Q: How does a small helical binder grip a surface where oily side chains lie among charges and exposed backbone? It has to cover the former while leaving the polar groups with partners. The target here is Holliday junction resolvase, and the binder has 66 residues.

Target sequence: MNGSIYERELANLLSGKASNIEKFSKKLPPDANRDLKSLLESPFYVTRAAGSLGADLIAVRHDVSLIIEVKSSQHDVIHFAESSGKRQEQADRLIEKCRLSGLFITYAYRLKNAPGDSWRLFSMPGDPLGRMKYVYNILPRADETKKGSYMLKWEKGLPLSKFIGYMNFKIE

Starting binder: NISSLSESEKQELFVKLFEKLFDKARELKRKKSTSGAAIRELRKIAEALRNVGVDVDLDEIIAELQ

Here is the predicted structure of the unmutated complex.
């Protein structure tokens, strides 16, 4: 239930909504502030999945195509083995769907009540094609338990502001 | 020796090198510095990235510093 609030927050940031970016970036260090504010000039085209049948958001720009699953928690670790394994099952389905299109599934992790840039990005395993290979390589992977279930450790993710900075950096 | 790294090890090396390049370029832009020593440092990092399979548009990066 709380996921829809954070889905909207992320969608508004990526799509370049000025009031949301100003509020989110207000207390960030200068470089992070500048990177997030670049979304005002170079936003993503963002749409939400109808009926939540797939990933939560699709965010595309001329240089990046992201399929995004949003997770939020008050805790700094998400264990995919919890909830009777449904998180793991969802991840496995999304990984395969994205692989078939030469993409990867991005997990966007919002730590509730965290100060500053509270979003962290991860990629689940994939084998993307073309420029998406570069995007995939800059994103941290989820950890795996010995039983093969994923874990997202918030501290290990790439901050949203840094991800935006990286996407604007000139690399081929 | 880089060719002997696993895909996971290459990815970790890429992330560290990319962050180093990104941070250095950003630092130089803030200082408005294009000294020869600074450019040479950028070239060294870019060469290391090429060795892990990433081509960097260094001329474009340098142009943005000026």
């Amino acid at each position: 239930m709380n996921g829809s609030i954070y889905e909207r927050e992320l969608a508004n940031l990526l799509s370049g909504k000025a009031s949301n970016i100003e509020k989110f970036s207000k207390k960030l260090p200068p470089d992070a502030n500048r990177d997030l504010k670049s979304l005002l000039e170079s936003p993503f085209y963002v749409t939400r999945a109808a009926g939540s049948l797939g990933a939560d958001l699709i965010a595309v720009r001329h240089d990046v195509s992201l399929i995004i699953e949003v997770k939020s928690s008050q805790h700094d670790v998400i264990h995919f083995a919890e909830s009777s394994g449904k998180r793991q099952e969802q991840a496995d389905r999304l990984i395969e769907k994205c692989r078939l299109s030469g993409l990867f599934i991005t997990y966007a992790y919002r730590l509730k009540n965290a100060p500053g840039d509270s979003w962290r990005l991860f990629s689940m395993p994939g084998d993307p094609l073309g420029r998406m290979k570069y995007v995939y390589n800059i994103l941290p992977r989820a950890d795996e338990t010995k039983k093969g279930s994923y874990m997202l450790k918030w501290e290990k993710g790439l901050p949203l502001s840094k991800f935006i900075g990286y996407m604007n950096f000139k690399i081929e | 020796n880089i060719s002997s790294l696993s895909e996971s090890e290459k990815q970790e090396l890429f992330v560290k090198l990319f962050e180093k390049l990104f941070d250095k370029a950003r630092e130089l832009k803030r200082k408005k510095s294009t000294s020869g020593a600074a450019i040479r440092e950028l070239r060294k990092i870019a060469e290391a990235l090429r060795n892990v399979g990433v081509d960097v548009d260094l001329d474009e990066i340098i142009a943005e510093l000026q």

A: The starting design lays its first helix across the site. Binder F14, F18 and F22 cover a patch that includes target I138, Y166 and F169, while binder E19, R26 and R30 form salt bridges with target K162, D35 and D31, respectively. Every structure and every effect on binding here is computed, not measured.

Q: The start is our running best. What happens with the binder substitutions Q11→W, D23→W and D55→S?

A: They are predicted to diminish binding greatly. Binder Q11 originally hydrogen-bonds to the backbone of target N137 and L139, while both aspartates only graze the target. Tryptophan may fit poorly against that backbone, but the variant cannot be placed reliably, so the cause is uncertain.

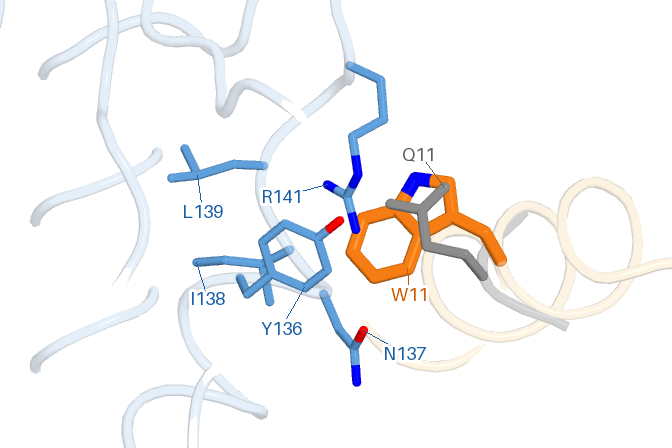
Q11→W overlaid on the earlier pose near target N137, L139 and R141, with the old side chain gray, the new one orange and target residues blue. Here and below, any dashes link polar atoms that lie close in one sampled model; the text counts only contacts that most of the models share.

Q: What about V54→L, in the binder's loop?

A: This is predicted to boost binding, and it becomes the running best. Valine has no lasting contact with the target, whereas leucine rests against target Y134. Its extra carbon plausibly gives it the reach to cover part of that ring. Binder V15 also gains contact with target P140.

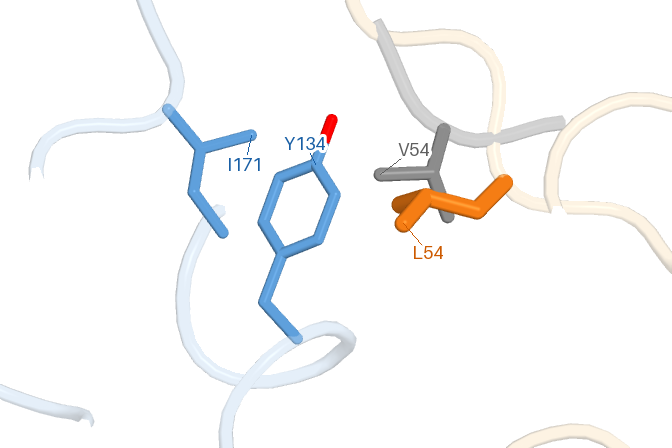
V54→L beside target Y134 and I171.

Q: With L54 in place, what do E7→D, Q11→N and E60→K do?

A: Together they boost predicted binding, and all are kept. Binder N11 retains glutamine's hydrogen bonds and adds one to the backbone of target R141. Binder K60 lies against target E172 and bonds to its backbone, where the like-charged glutamate hardly made contact. Position 7 has no stable contact either way. Both new bonds could help, but their effects are not separated.

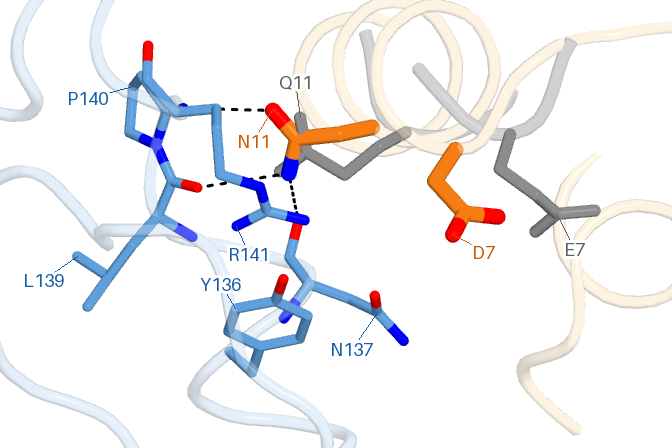
Q11→N and E7→D, with target N137, L139 and R141.

Q: From there, how do F14→Q and I61→V fare?

A: The pair is predicted to boost binding and joins the running best. Binder Q14 still touches target N137 but gives up the ring's contact with I138, and V61 meets target I171 as isoleucine did. Those contacts hardly explain the gain. The smaller residues may let neighbours settle, since binder L54 now reaches target N137, and binder V56 and K60 reach I171, though other contacts are lost.

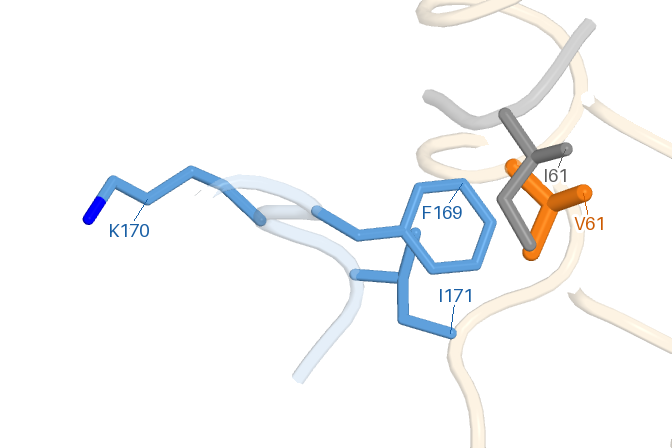
I61→V near target F169, K170 and I171.

Q: Suppose the step is V15→M with F18→H?

A: Predicted binding diminishes, so neither is kept. Binder F18 sits among target Y134, I138, Y166 and I171. Histidine adds a hydrogen bond to Y134 but loses I171, while binder M15 adds contact with target I138. A smaller, more polar ring may suit this oily hollow less well.

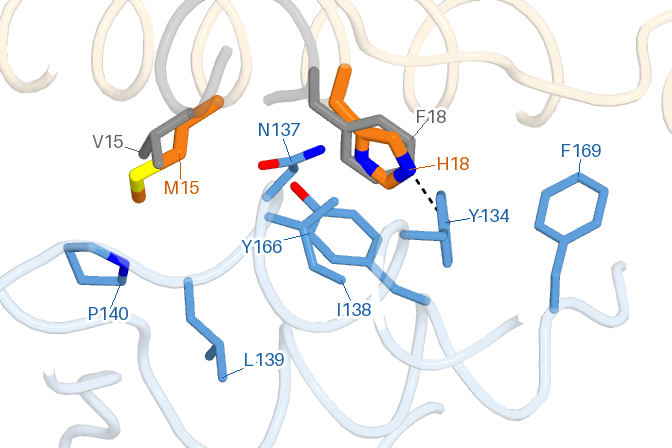
F18→H and V15→M among target Y134, I138, P140 and Y166.

Q: And V15→M alone?

A: Binding is predicted to stay about level, and valine remains. Methionine spreads from target P140 onto I138 and L139 with no evident benefit. That points to histidine as the likelier liability in the previous step.

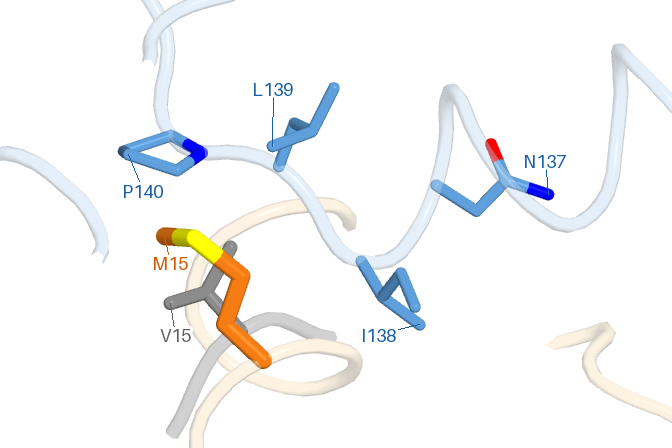
V15→M beside target I138, L139 and P140.

Q: What does Q14→S do?

A: It leaves predicted binding essentially unchanged and is not adopted. Glutamine leans on target N137, whereas serine hydrogen-bonds to that residue's backbone. One modest interaction seems to stand in for the other.

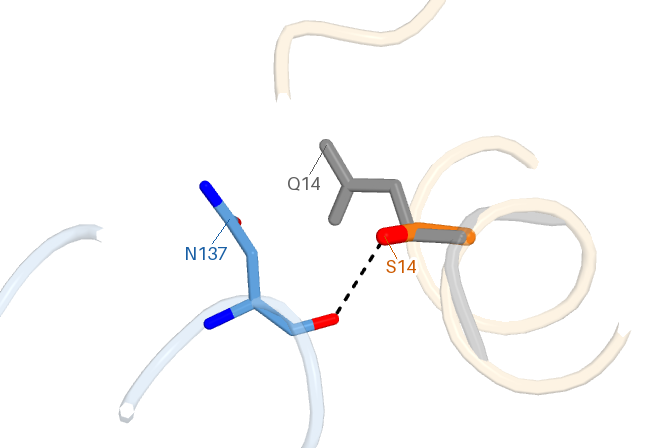
Q14→S next to target N137.

Q: How about F18→H together with L54→V?

A: This combination is predicted to diminish binding and is set aside. Binder H18 keeps phenylalanine's neighbours this time and bonds to target Y134, while V54 holds Y134 but loses target N137. Either burying a polar ring or undoing the earlier leucine substitution could account for the cost.

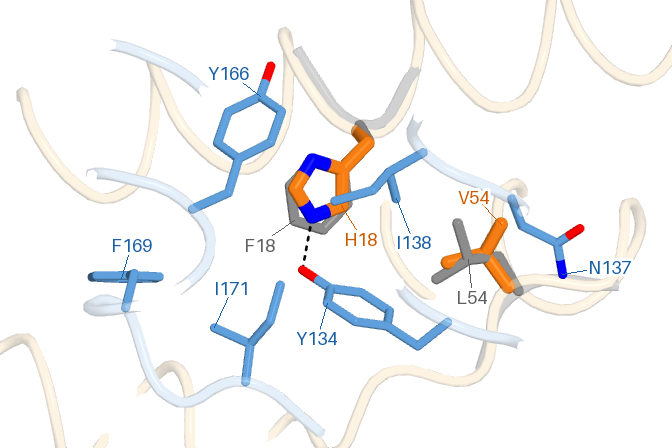
F18→H and L54→V with target Y134, N137, I138 and Y166.

Q: What comes of F18→M and D57→V?

A: The prediction is diminished binding, so the running best stands. Binder M18 keeps target I138 and Y166 and picks up F169, but lets go of Y134 and I171. Binder V57 loses the backbone-to-backbone hydrogen bond that D57 makes with target I171. A flexible chain may fill the hollow less well than a flat ring, though the loop change could matter too.

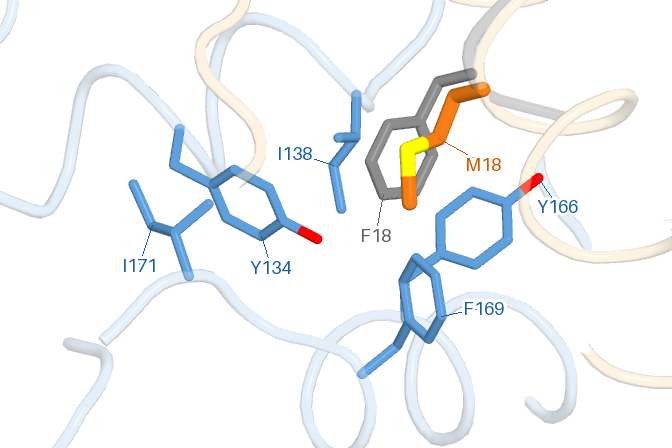
F18→M among target Y134, I138, Y166, F169 and I171.

Q: And N51→K with V56→I?

A: Little change in binding is predicted, and neither carries forward. Binder position 51 has no lasting target contact before or after, and isoleucine at 56 meets target I171 just as valine does.

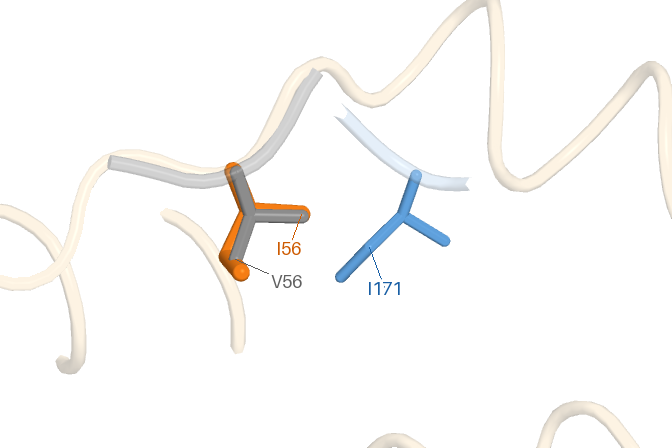
V56→I beside target I171.

Q: What if Q14→S is paired with K60→V?

A: Predicted binding holds roughly steady, so the running best is unchanged. Binder S14 again bonds to the backbone of target N137. Binder V60 loses lysine's hydrogen bond to target E172, but touches K170 as well as I171 and E172. A positive charge at 60 therefore looks dispensable, at least in this pairing.

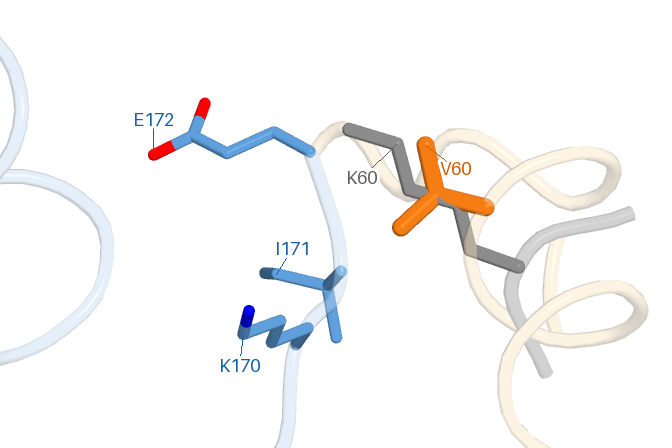
K60→V alongside target K170, I171 and E172.

Q: How does the binder take Q14→F, V15→M and F18→H together?

A: It is predicted to bind about as well as the running best, which stays. Binder H18 again bonds to target Y134 and loses I171, while F14 and M15 both extend onto target I138. Since M15 with H18 fares worse when position 14 is glutamine, the restored phenylalanine appears to compensate, perhaps by supplying nonpolar cover that histidine lacks.

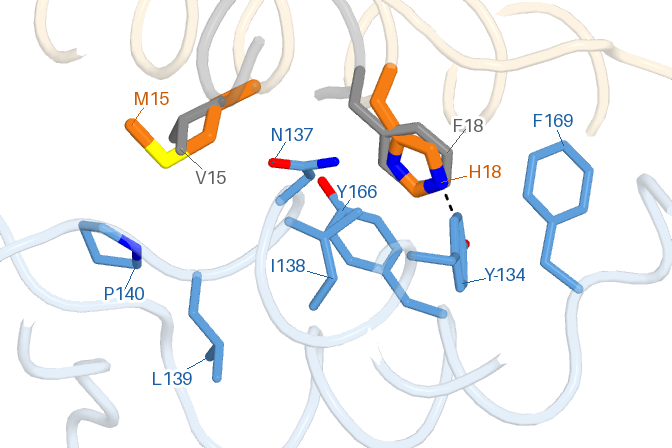
F18→H and V15→M near target Y134, I138, L139 and P140.

Q: What does F18→Q do by itself?

A: It is predicted to diminish binding sharply, and phenylalanine stays. Glutamine hydrogen-bonds to target Y134 and still touches I138 and Y166, but no longer nestles against Y134 or I171. With only this position changed, the likely lesson is that a hydrogen bond cannot repay the loss of a large nonpolar ring here.

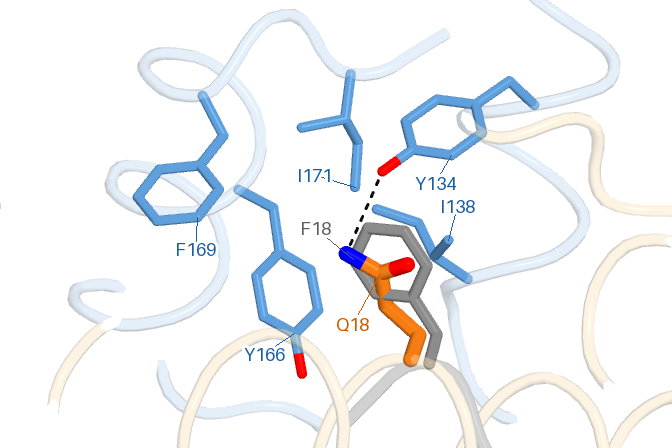
F18→Q among target Y134, I138, Y166 and I171.

Q: And S8→K, F18→H and D57→N?

A: The predicted effect on binding is about neutral, and none is retained. Binder K8 forms a salt bridge with target D143, where serine had no stable contact. Binder N57 preserves the backbone bond to target I171, while H18 loses its contact with I171 and bonds to Y134. The new charge pair may offset a cost from histidine, but this step does not isolate it.

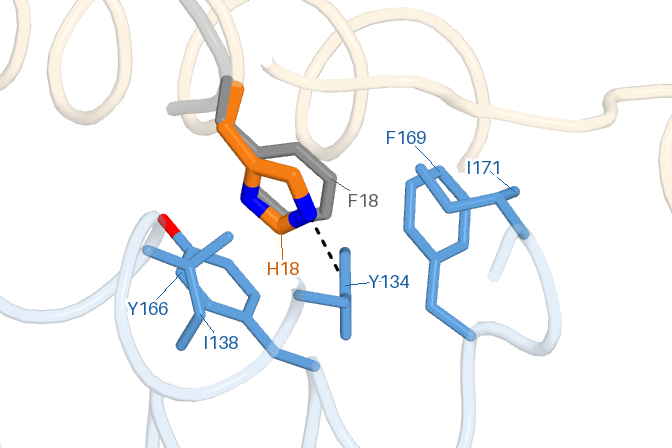
F18→H with target Y134, I138, Y166 and I171.

Q: What follows from F22→I and D23→N?

A: Binding is predicted to diminish steeply, and both are dropped. Binder F22 spans target K162, G165, Y166 and F169, but isoleucine reaches only Y166 and F169. Glycine has no side chain, so G165 probably leaves a shallow space suited to a broad ring. Neutral N23 also forfeits the salt bridge from binder D23 to target K162. Either loss, or both, could be responsible.

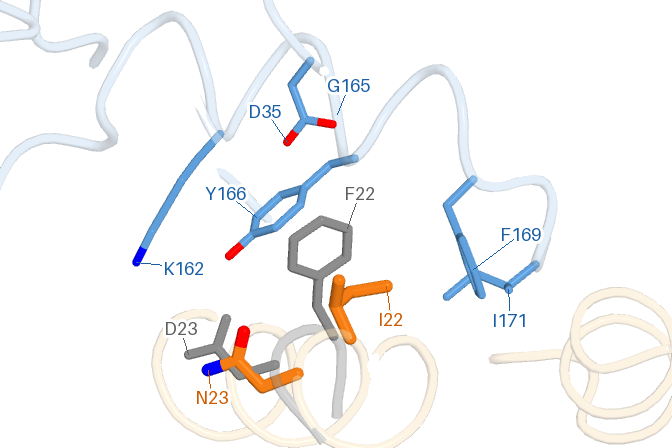
F22→I and D23→N near target K162, G165, Y166 and F169.

Q: What about V56→I on its own?

A: It makes no appreciable difference to predicted binding, so valine is retained. Both side chains lie against target I171, and the added carbon finds no new partner.

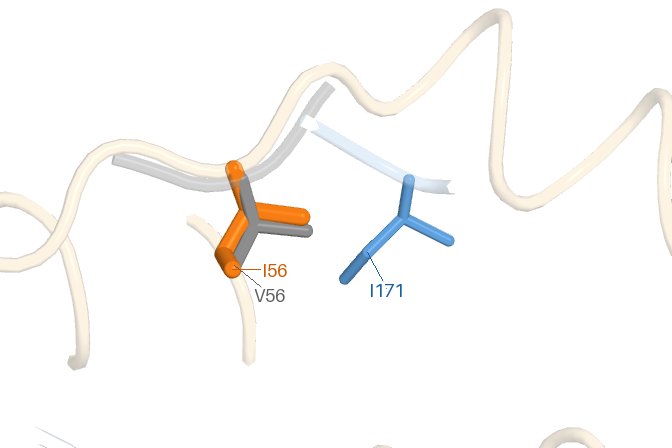
V56→I next to target I171.

Q: And E19→I?

A: This substitution is predicted to diminish binding greatly and is not kept. Isoleucine touches target Y166 but sacrifices glutamate's salt bridge with target K162. Farther along the helix, binder N11 loses its bonds to the backbone of target L139 and R141. The charge pair may help seat the whole helix, which a new oily contact apparently cannot do.

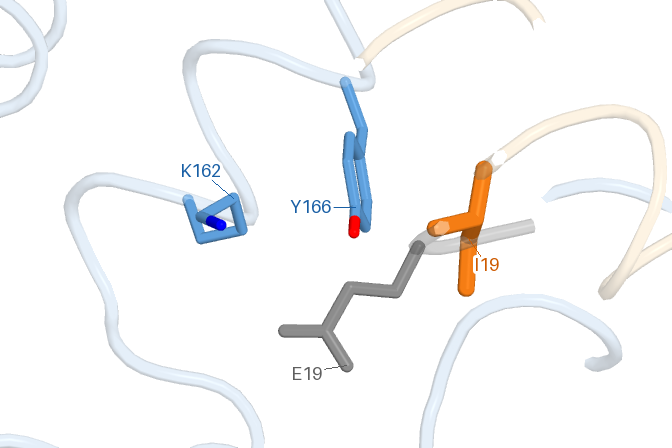
E19→I beside target K162 and Y166.

Q: Which design comes out best overall?

A: It is the one carrying E7→D, Q11→N, F14→Q, V54→L, E60→K and I61→V. Together these are predicted to boost binding greatly over the start, and the interface is modelled with confidence.

Final binder: NISSLSDSEKNELQVKLFEKLFDKARELKRKKSTSGAAIRELRKIAEALRNVGLDVDLDKVIAELQ

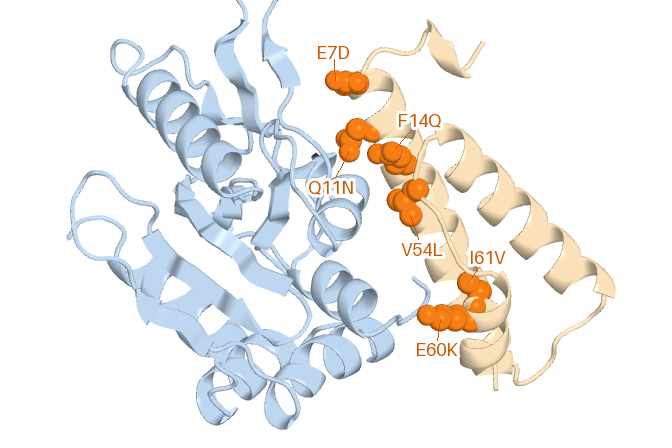
The final complex, with the target pale blue, the binder pale orange and side chains that differ from the start as orange spheres.

Q: So what does this target want from a binder?

A: The predictions favor an aromatic centre with matched polar groups around it. Binder F18 fills the hollow formed by target Y134, I138, Y166 and I171, and binder F22 covers target G165 and F169. Beside them, target K162 is best met by an acid at binder position 19. Binder D23 pairs with it too, although its contribution is not separated from that of F22.

At the edges, the favored design has leucine at 54 to reach target Y134, a small amide at 11 to bond with exposed target backbone, and a loop whose residue 57 pairs its backbone with target I171. Binder R26 and R30 keep their salt bridges to target D35 and D31, but are never varied. Binder positions 14, 15, 56 and 60 appear more tolerant.

The predictions argue against trading the acid at 19 for a hydrophobic residue, putting glutamine at 18, or giving up F22 and D23 together. Histidine at 18 breaks even only alongside certain other substitutions, and tryptophan at 11 or 23 is suspect, though the evidence is less certain.